The target is an Mth938 domain-containing protein from Didymodactylos carnosus.

Target sequence: MDENADVRKKSPKINSISWGHMDVDGIGKGKDFKLYPGGASEWDWNVSNTKHTPGIQLMDVEELIRHESEYIVLSKGMKNQLEISKEVREHLENVKGSSSIKEYYIKTTEEAVEIYNKLANGNKRVGALIHSTC

Starting nanobody, numbered sequentially along the chain: QVQLVESGGGLVQAGGSLRLSCVVSGSTSNAIRMGWYRQAPGKQRELVAAIYGLGYTKYVDSVKGRFTISKDNAKKTVYLQMNSLKPEDTADYFCNLLLLTDGLVDVWGQGTQVTVSS

Folding the sequences together gives this model.
């Protein structure tokens, strides 16, 4: 283990997920979350003007990066209806493999949660946008 | 290396039951999802049932209420209990593990044939 680089900022575990419900350890319950090293907060789609189409907006991904995420996990909803905007796809491809962003994943919510939790439990600096409905 | 061995397939009358088993050799600590897929002749392989580390399960609509996925962590075994079988359930059934290693890797078993006669 490297000399304890930034072990103070852990990505919080997702304790449970079901349709419209998510419990984030040490944070609380809600429908949609932004999660990152050091915390989580409610993901309010109105702030970024997010809709199912064209999908996740760059503003929300940039927030995960500002919280020092090195892995980015984006959920497409439990029914795979949430898209990923072209700006986000282009940005993530552009920075993937850099010293700051090592990898990203775009998956259905159930898979996204499992990937997120595996990375968080492995002490990786992971950020996620998790949508617990469609 | 992770390997999957299915068993429990066979010929059964409509309305009957079968229990498929999938024994996992190797480490499952990286498993994101364990599941059963099926493929009928001339059709694409489709997800039948999946189980996730948090206990969430998913089923294709056509089997809801009839099939139940479960796992036994001590035996490293994934089960598919199939009740009220119909001829349209006839297919090769494949166990699948989705693993997170350096990336996402699907591991597949060789499959077990389920044939439901009318």

Every structure here is modelled, and every verdict on binding is a prediction, not a measurement.

## Positions 29 and 53

We begin with S29K/G53S. The binder's S29 and G53 make backbone hydrogen bonds to the target's K118 and E114, respectively. Will this design bind less or more avidly than the reference, our best so far and for now the starting nanobody?

Far less avidly, the model predicts. Both bonds survive and S53 adds another to E114, but the binder's L54 loses target N15. Perhaps a side chain at 53 displaces the loop.

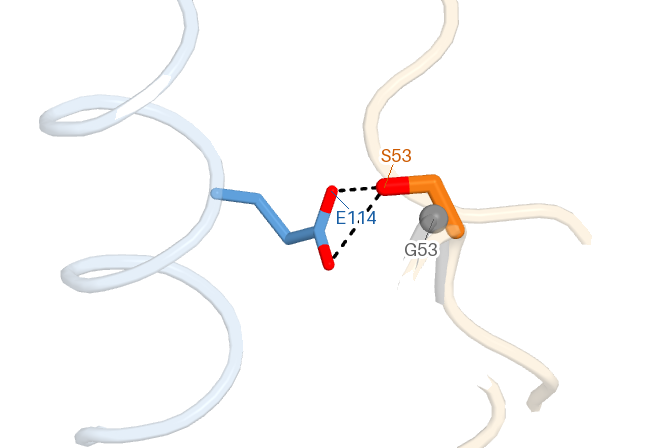
G53S beside target E114, with the old side chain gray, the new one orange and target residues blue. Here and below, any dashes link polar atoms that lie close in one sampled model; the text follows the consensus of the predictions, so the two can differ.

## Positions 56 and 104

The binder's Y56 touches and hydrogen-bonds to target E110, while L104 rests against target Y105, K107 and I115. Would Y56H/L104F lose grip?

Yes, its predicted grip loosens greatly. H56 trades the E110 bond for one to the target's I17 backbone, and F104 keeps the same neighbours. These contacts don't explain the drop, though a rigid ring may fit worse than leucine.

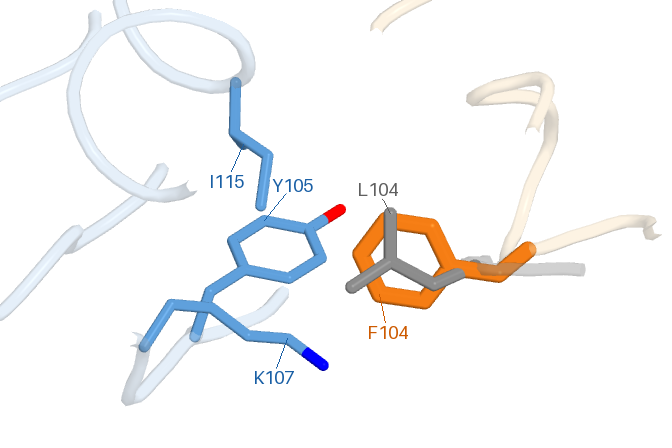
L104F with target Y105, K107 and I115.

## Positions 54 and 58

The binder's L54 touches target N15 and bonds through its backbone to E114, and K58 forms a salt bridge with target E110. Does L54I/K58I impair binding?

Yes, severely in the prediction, which cannot place the binder reliably. Isoleucine cannot make the salt bridge, and its branching near the backbone may also disturb the loop at 54.

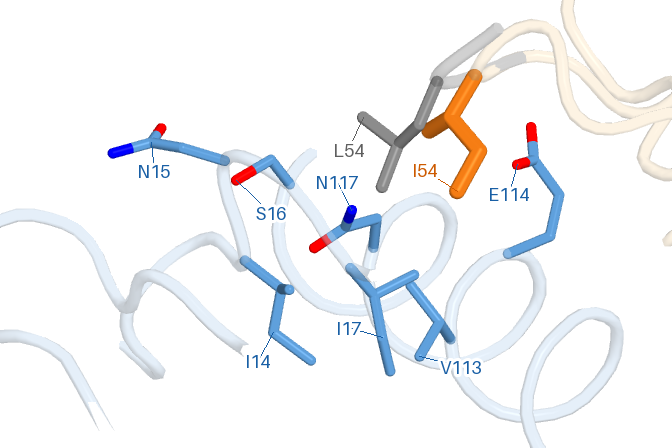
L54I among target residues including N15, S16 and E114.

## Positions 32 and 52

Both face a target helix: the binder's I32 meets E111, E114, I115 and K118, and Y52 meets E110, E111 and E114. Is I32V/Y52F going to bind worse?

No, it is predicted to bind better, and it becomes the reference. Both residues keep their partners, and the binder's A31 gains a backbone hydrogen bond to target K118. Shedding a methyl and a hydroxyl may let the loops settle closer, though we cannot credit either edit alone.

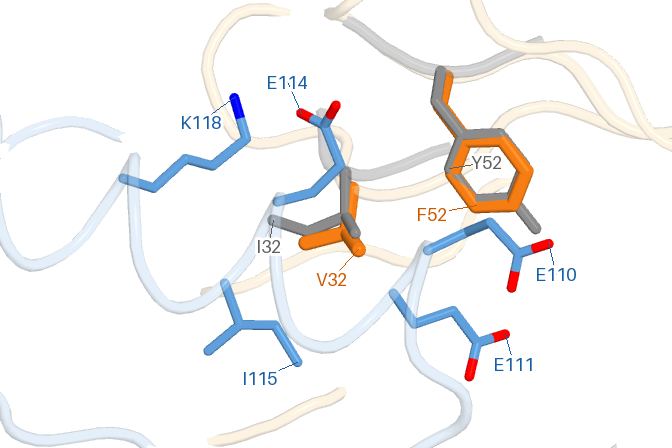
I32V/Y52F against target E110, E111, E114, I115 and K118.

## Positions 30 and 56

The binder's N30 only grazes target K118, and Y56 now lies against target M78 and E110. Would you expect N30K/Y56H to bind less or more avidly?

About equally avidly, by prediction, so the reference stays. K30 remains peripheral, H56 keeps E110 but loses M78, and the binder's L100 picks up target I115. Histidine seems tolerable here, which casts suspicion on L104F in the earlier pairing.

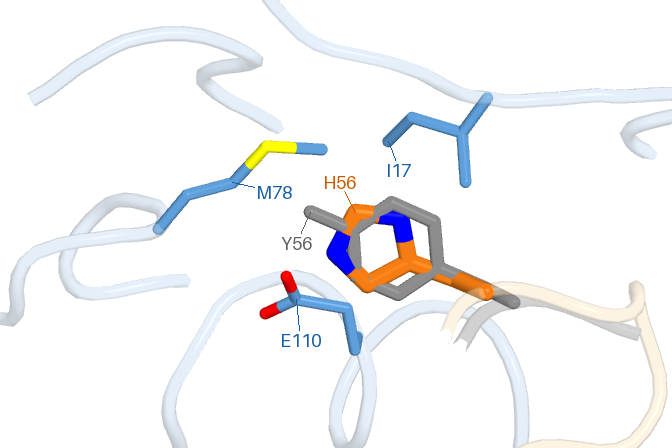
Y56H near target I17, M78 and E110.

## Positions 29 and 32

The binder's S29 bonds through its backbone to target K118, and V32 sits among target E111, E114, I115 and K118. If S29E/V32T were made, would its grip slip?

Yes, the computed grip is much weaker. E29 keeps the backbone bond but forms no salt bridge, while T32 loses E111 and I115. Threonine is about valine's size, so its polar hydroxyl may be what suits this spot poorly.

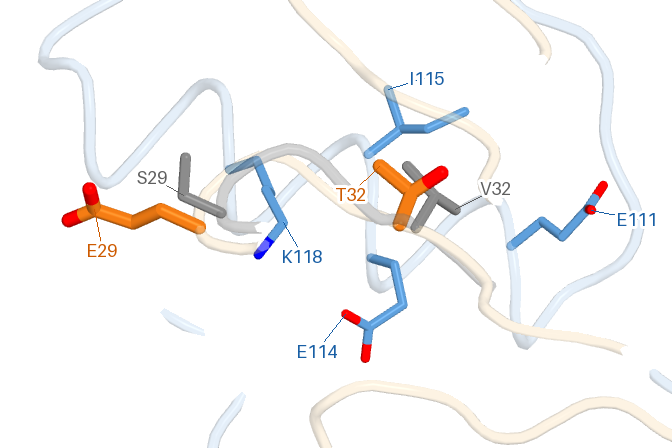
S29E/V32T with target E111, E114, I115 and K118.

## Positions 100 and 104

The binder's L100 covers target Y105, K118 and L119, and L104 covers target Y105, K107 and I115. Does L100N/L104D harm binding?

Yes, predicted binding is badly impaired, and no dependable arrangement emerges. The leucines share a largely hydrophobic patch, where burying an amide and a charge is probably costly despite the nearby lysines.

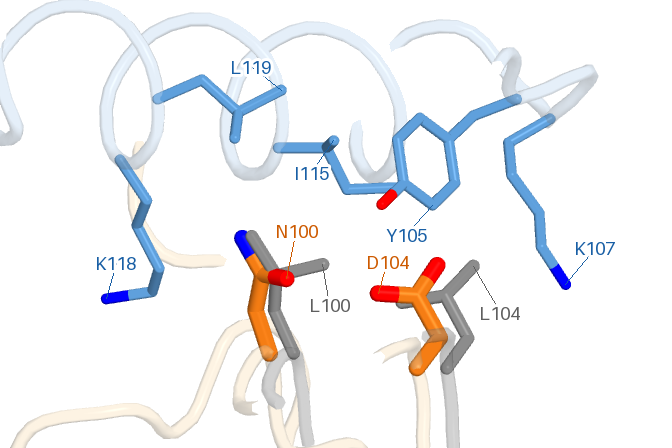
L100N/L104D laid onto the reference pose, with target Y105, K107, I115, K118 and L119.

## Positions 32 and 33

The binder's V32 nestles against the target helix, and R33 forms a salt bridge with target E111. Will V32M/R33Y bind worse?

Yes, far worse in the model, which finds no trustworthy docking. Tyrosine gives up the charge pairing, and methionine may be too long for the space valine fills.

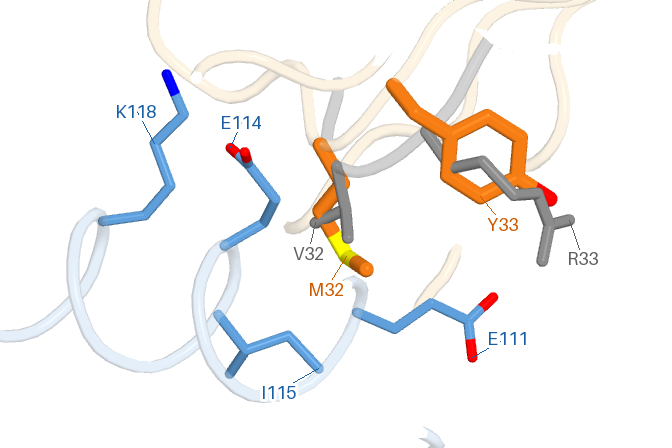
V32M/R33Y with target E111, E114, I115 and K118.

## Positions 29 and 56

The binder's S29 holds target K118 through its backbone, and Y56 leans on target M78 and E110. Can you tell whether S29A/Y56Q binds less or more avidly?

More avidly, the prediction says, and this is our new reference. A29 keeps the bond, which needs no hydroxyl. Q56 touches target I17 and E110 and hydrogen-bonds to the I17 backbone, while the binder's L54 gains S16 and L100 gains I115. Flexible glutamine may suit this strand edge, but H56 also made that bond in a poorly ranked design, so the bond alone guarantees nothing.

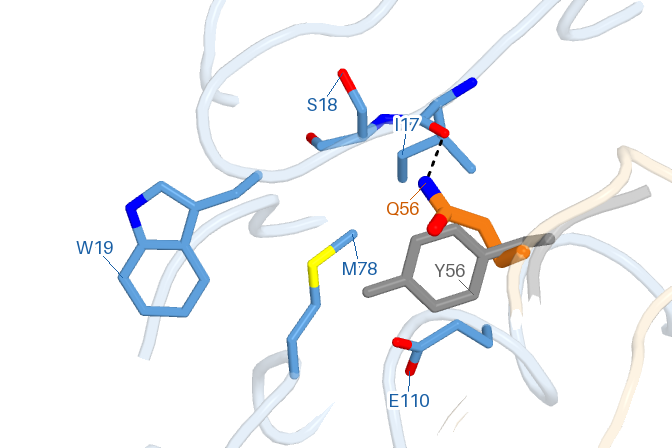
Y56Q with target I17, S18, W19, M78 and E110.

## Positions 54 and 104

The binder's L54 now touches target N15 and S16 and bonds to E114, while L104 still spans target Y105, K107 and I115. Would L54I/L104A loosen the grip?

Yes, sharply, according to the model. I54 makes no lasting contact, and A104 reaches only Y105. The binder's F52 also loses target E114, and Q56 no longer rests against I17. Leucine's shape probably matters at 54, and its reach at 104.

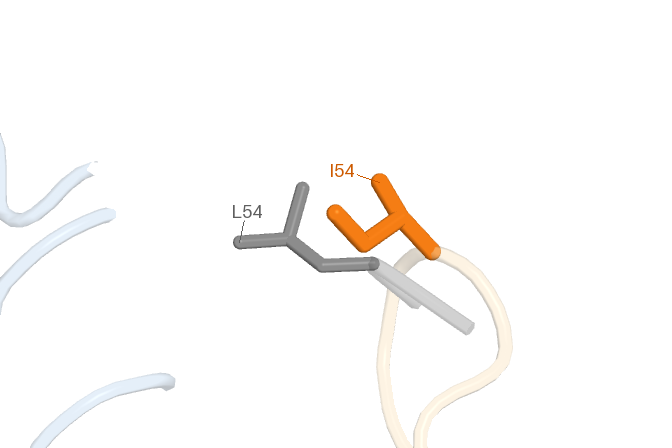
L54I, with the old binder laid onto the new pose and no target residue close enough to draw.

## Positions 30 and 58

The binder's N30 just brushes target K118, whereas K58 makes a salt bridge with target E110 and a hydrogen bond to the M78 backbone. Does N30D/K58N impair binding?

Yes, predicted binding falls, though less drastically. D30 stays marginal, and N58 keeps only a hydrogen bond to E110. Losing lysine's charge and length is the likelier cause.

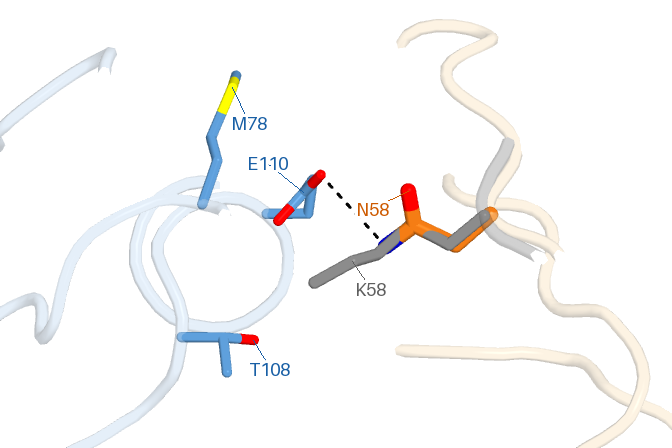
K58N near target M78, T108 and E110.

## Positions 52 and 53

The binder's F52 lies across target E110, E111 and E114, and the G53 backbone bonds to E114. Is F52K/G53R going to bind worse?

Yes, it is expected to bind far worse, and its placement is uncertain. Positive charges look attractive beside glutamates, but they probably cannot make up for a lost ring and crowding where glycine sat.

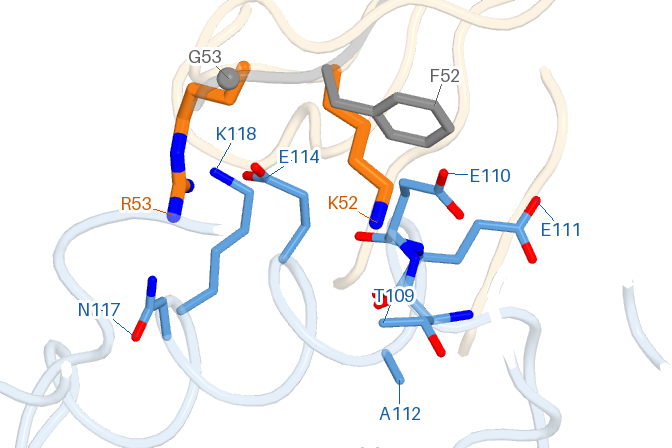
F52K/G53R laid onto the reference pose, with target residues including E110, E111 and E114.

## Positions 31 and 33

The binder's A31 makes a backbone bond to target K118, and R33 pairs with target E111. Should A31L/R33E bind less or more avidly?

Much less avidly, as computed. L31 retains the bond, but E33 puts a negative charge beside E111. Repulsion plausibly shifts the binder, whose V32 loses target E111 and K118 while L54 loses N15.

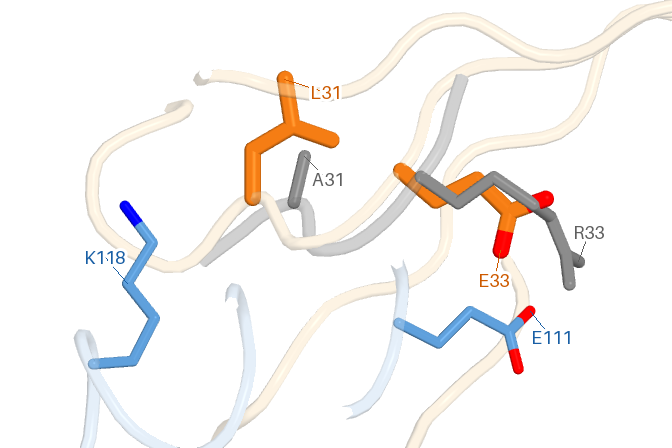
A31L/R33E with target E111 and K118.

## Positions 53 and 104

The binder's G53 bonds to target E114, and L104 sits against target Y105, K107 and I115. Would G53R/L104F give up some grip?

Yes, a great deal in the prediction, with no convincing binding mode. Both edits add bulk, and each has already appeared in a much weaker design, so either could be responsible.

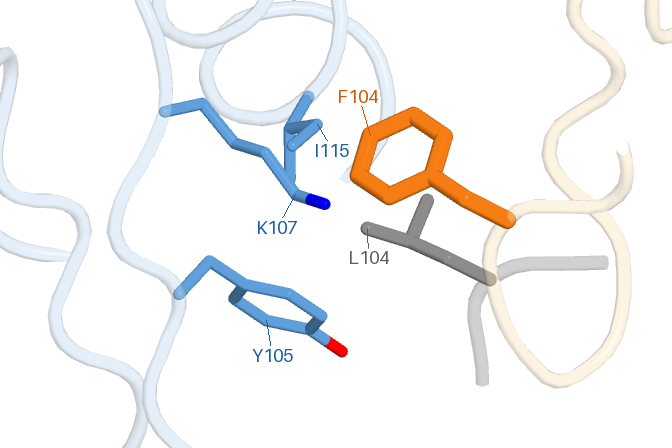
L104F beside target Y105, K107 and I115.

## Positions 52 and 56

The binder's F52 covers target E110, E111 and E114, and Q56 links target I17 and E110. Does F52I/Q56G weaken binding?

Yes, modelled binding suffers greatly. I52 misses E114, and G56 has no stable contact. The binder's A31 and G53 lose their backbone bonds, and L54 loses target N15, suggesting that one or both original side chains help seat the loops.

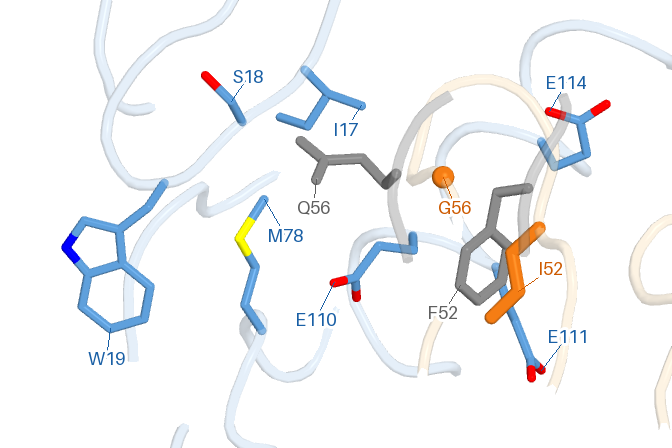
F52I/Q56G with target residues including I17, E110, E111 and E114.

## What this target wants

The best design carries S29A/I32V/Y52F/Y56Q. It is predicted to bind far better than the start, with a confidently modelled interface.

Final sequence: QVQLVESGGGLVQAGGSLRLSCVVSGSTANAVRMGWYRQAPGKQRELVAAIFGLGQTKYVDSVKGRFTISKDNAKKTVYLQMNSLKPEDTADYFCNLLLLTDGLVDVWGQGTQVTVSS

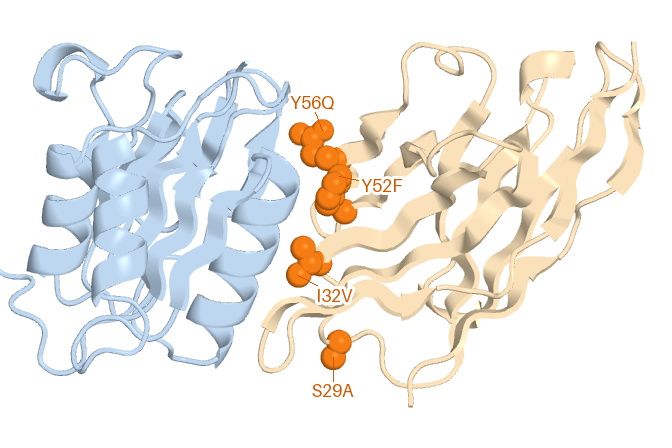
The final complex, with the target pale blue, the binder pale orange and the changed side chains as orange spheres.

Because the edits came in pairs, preferences at single positions are inferences. Against the target helix, the predictions favor a compact hydrophobic residue at binder position 32, phenylalanine at 52 and glycine at 53, with positive charges at 33 and 58 to meet target E111 and E110. Binder positions 29 and 31 hold target K118 through the backbone, and alanine serves at both, while 30 contributes little.

Along the target strand from N15 to I17, the predictions favor leucine at binder position 54 and glutamine at 56. Leucines at 100 and 104 cover the patch around target Y105, I115 and L119.

The predictions argue against any side chain at 53, isoleucine at 54, lost or reversed charge at 33 or 58, and polar residues at 32, 100 or 104. They also disfavor making 104 larger or smaller, or giving up the ring at 52.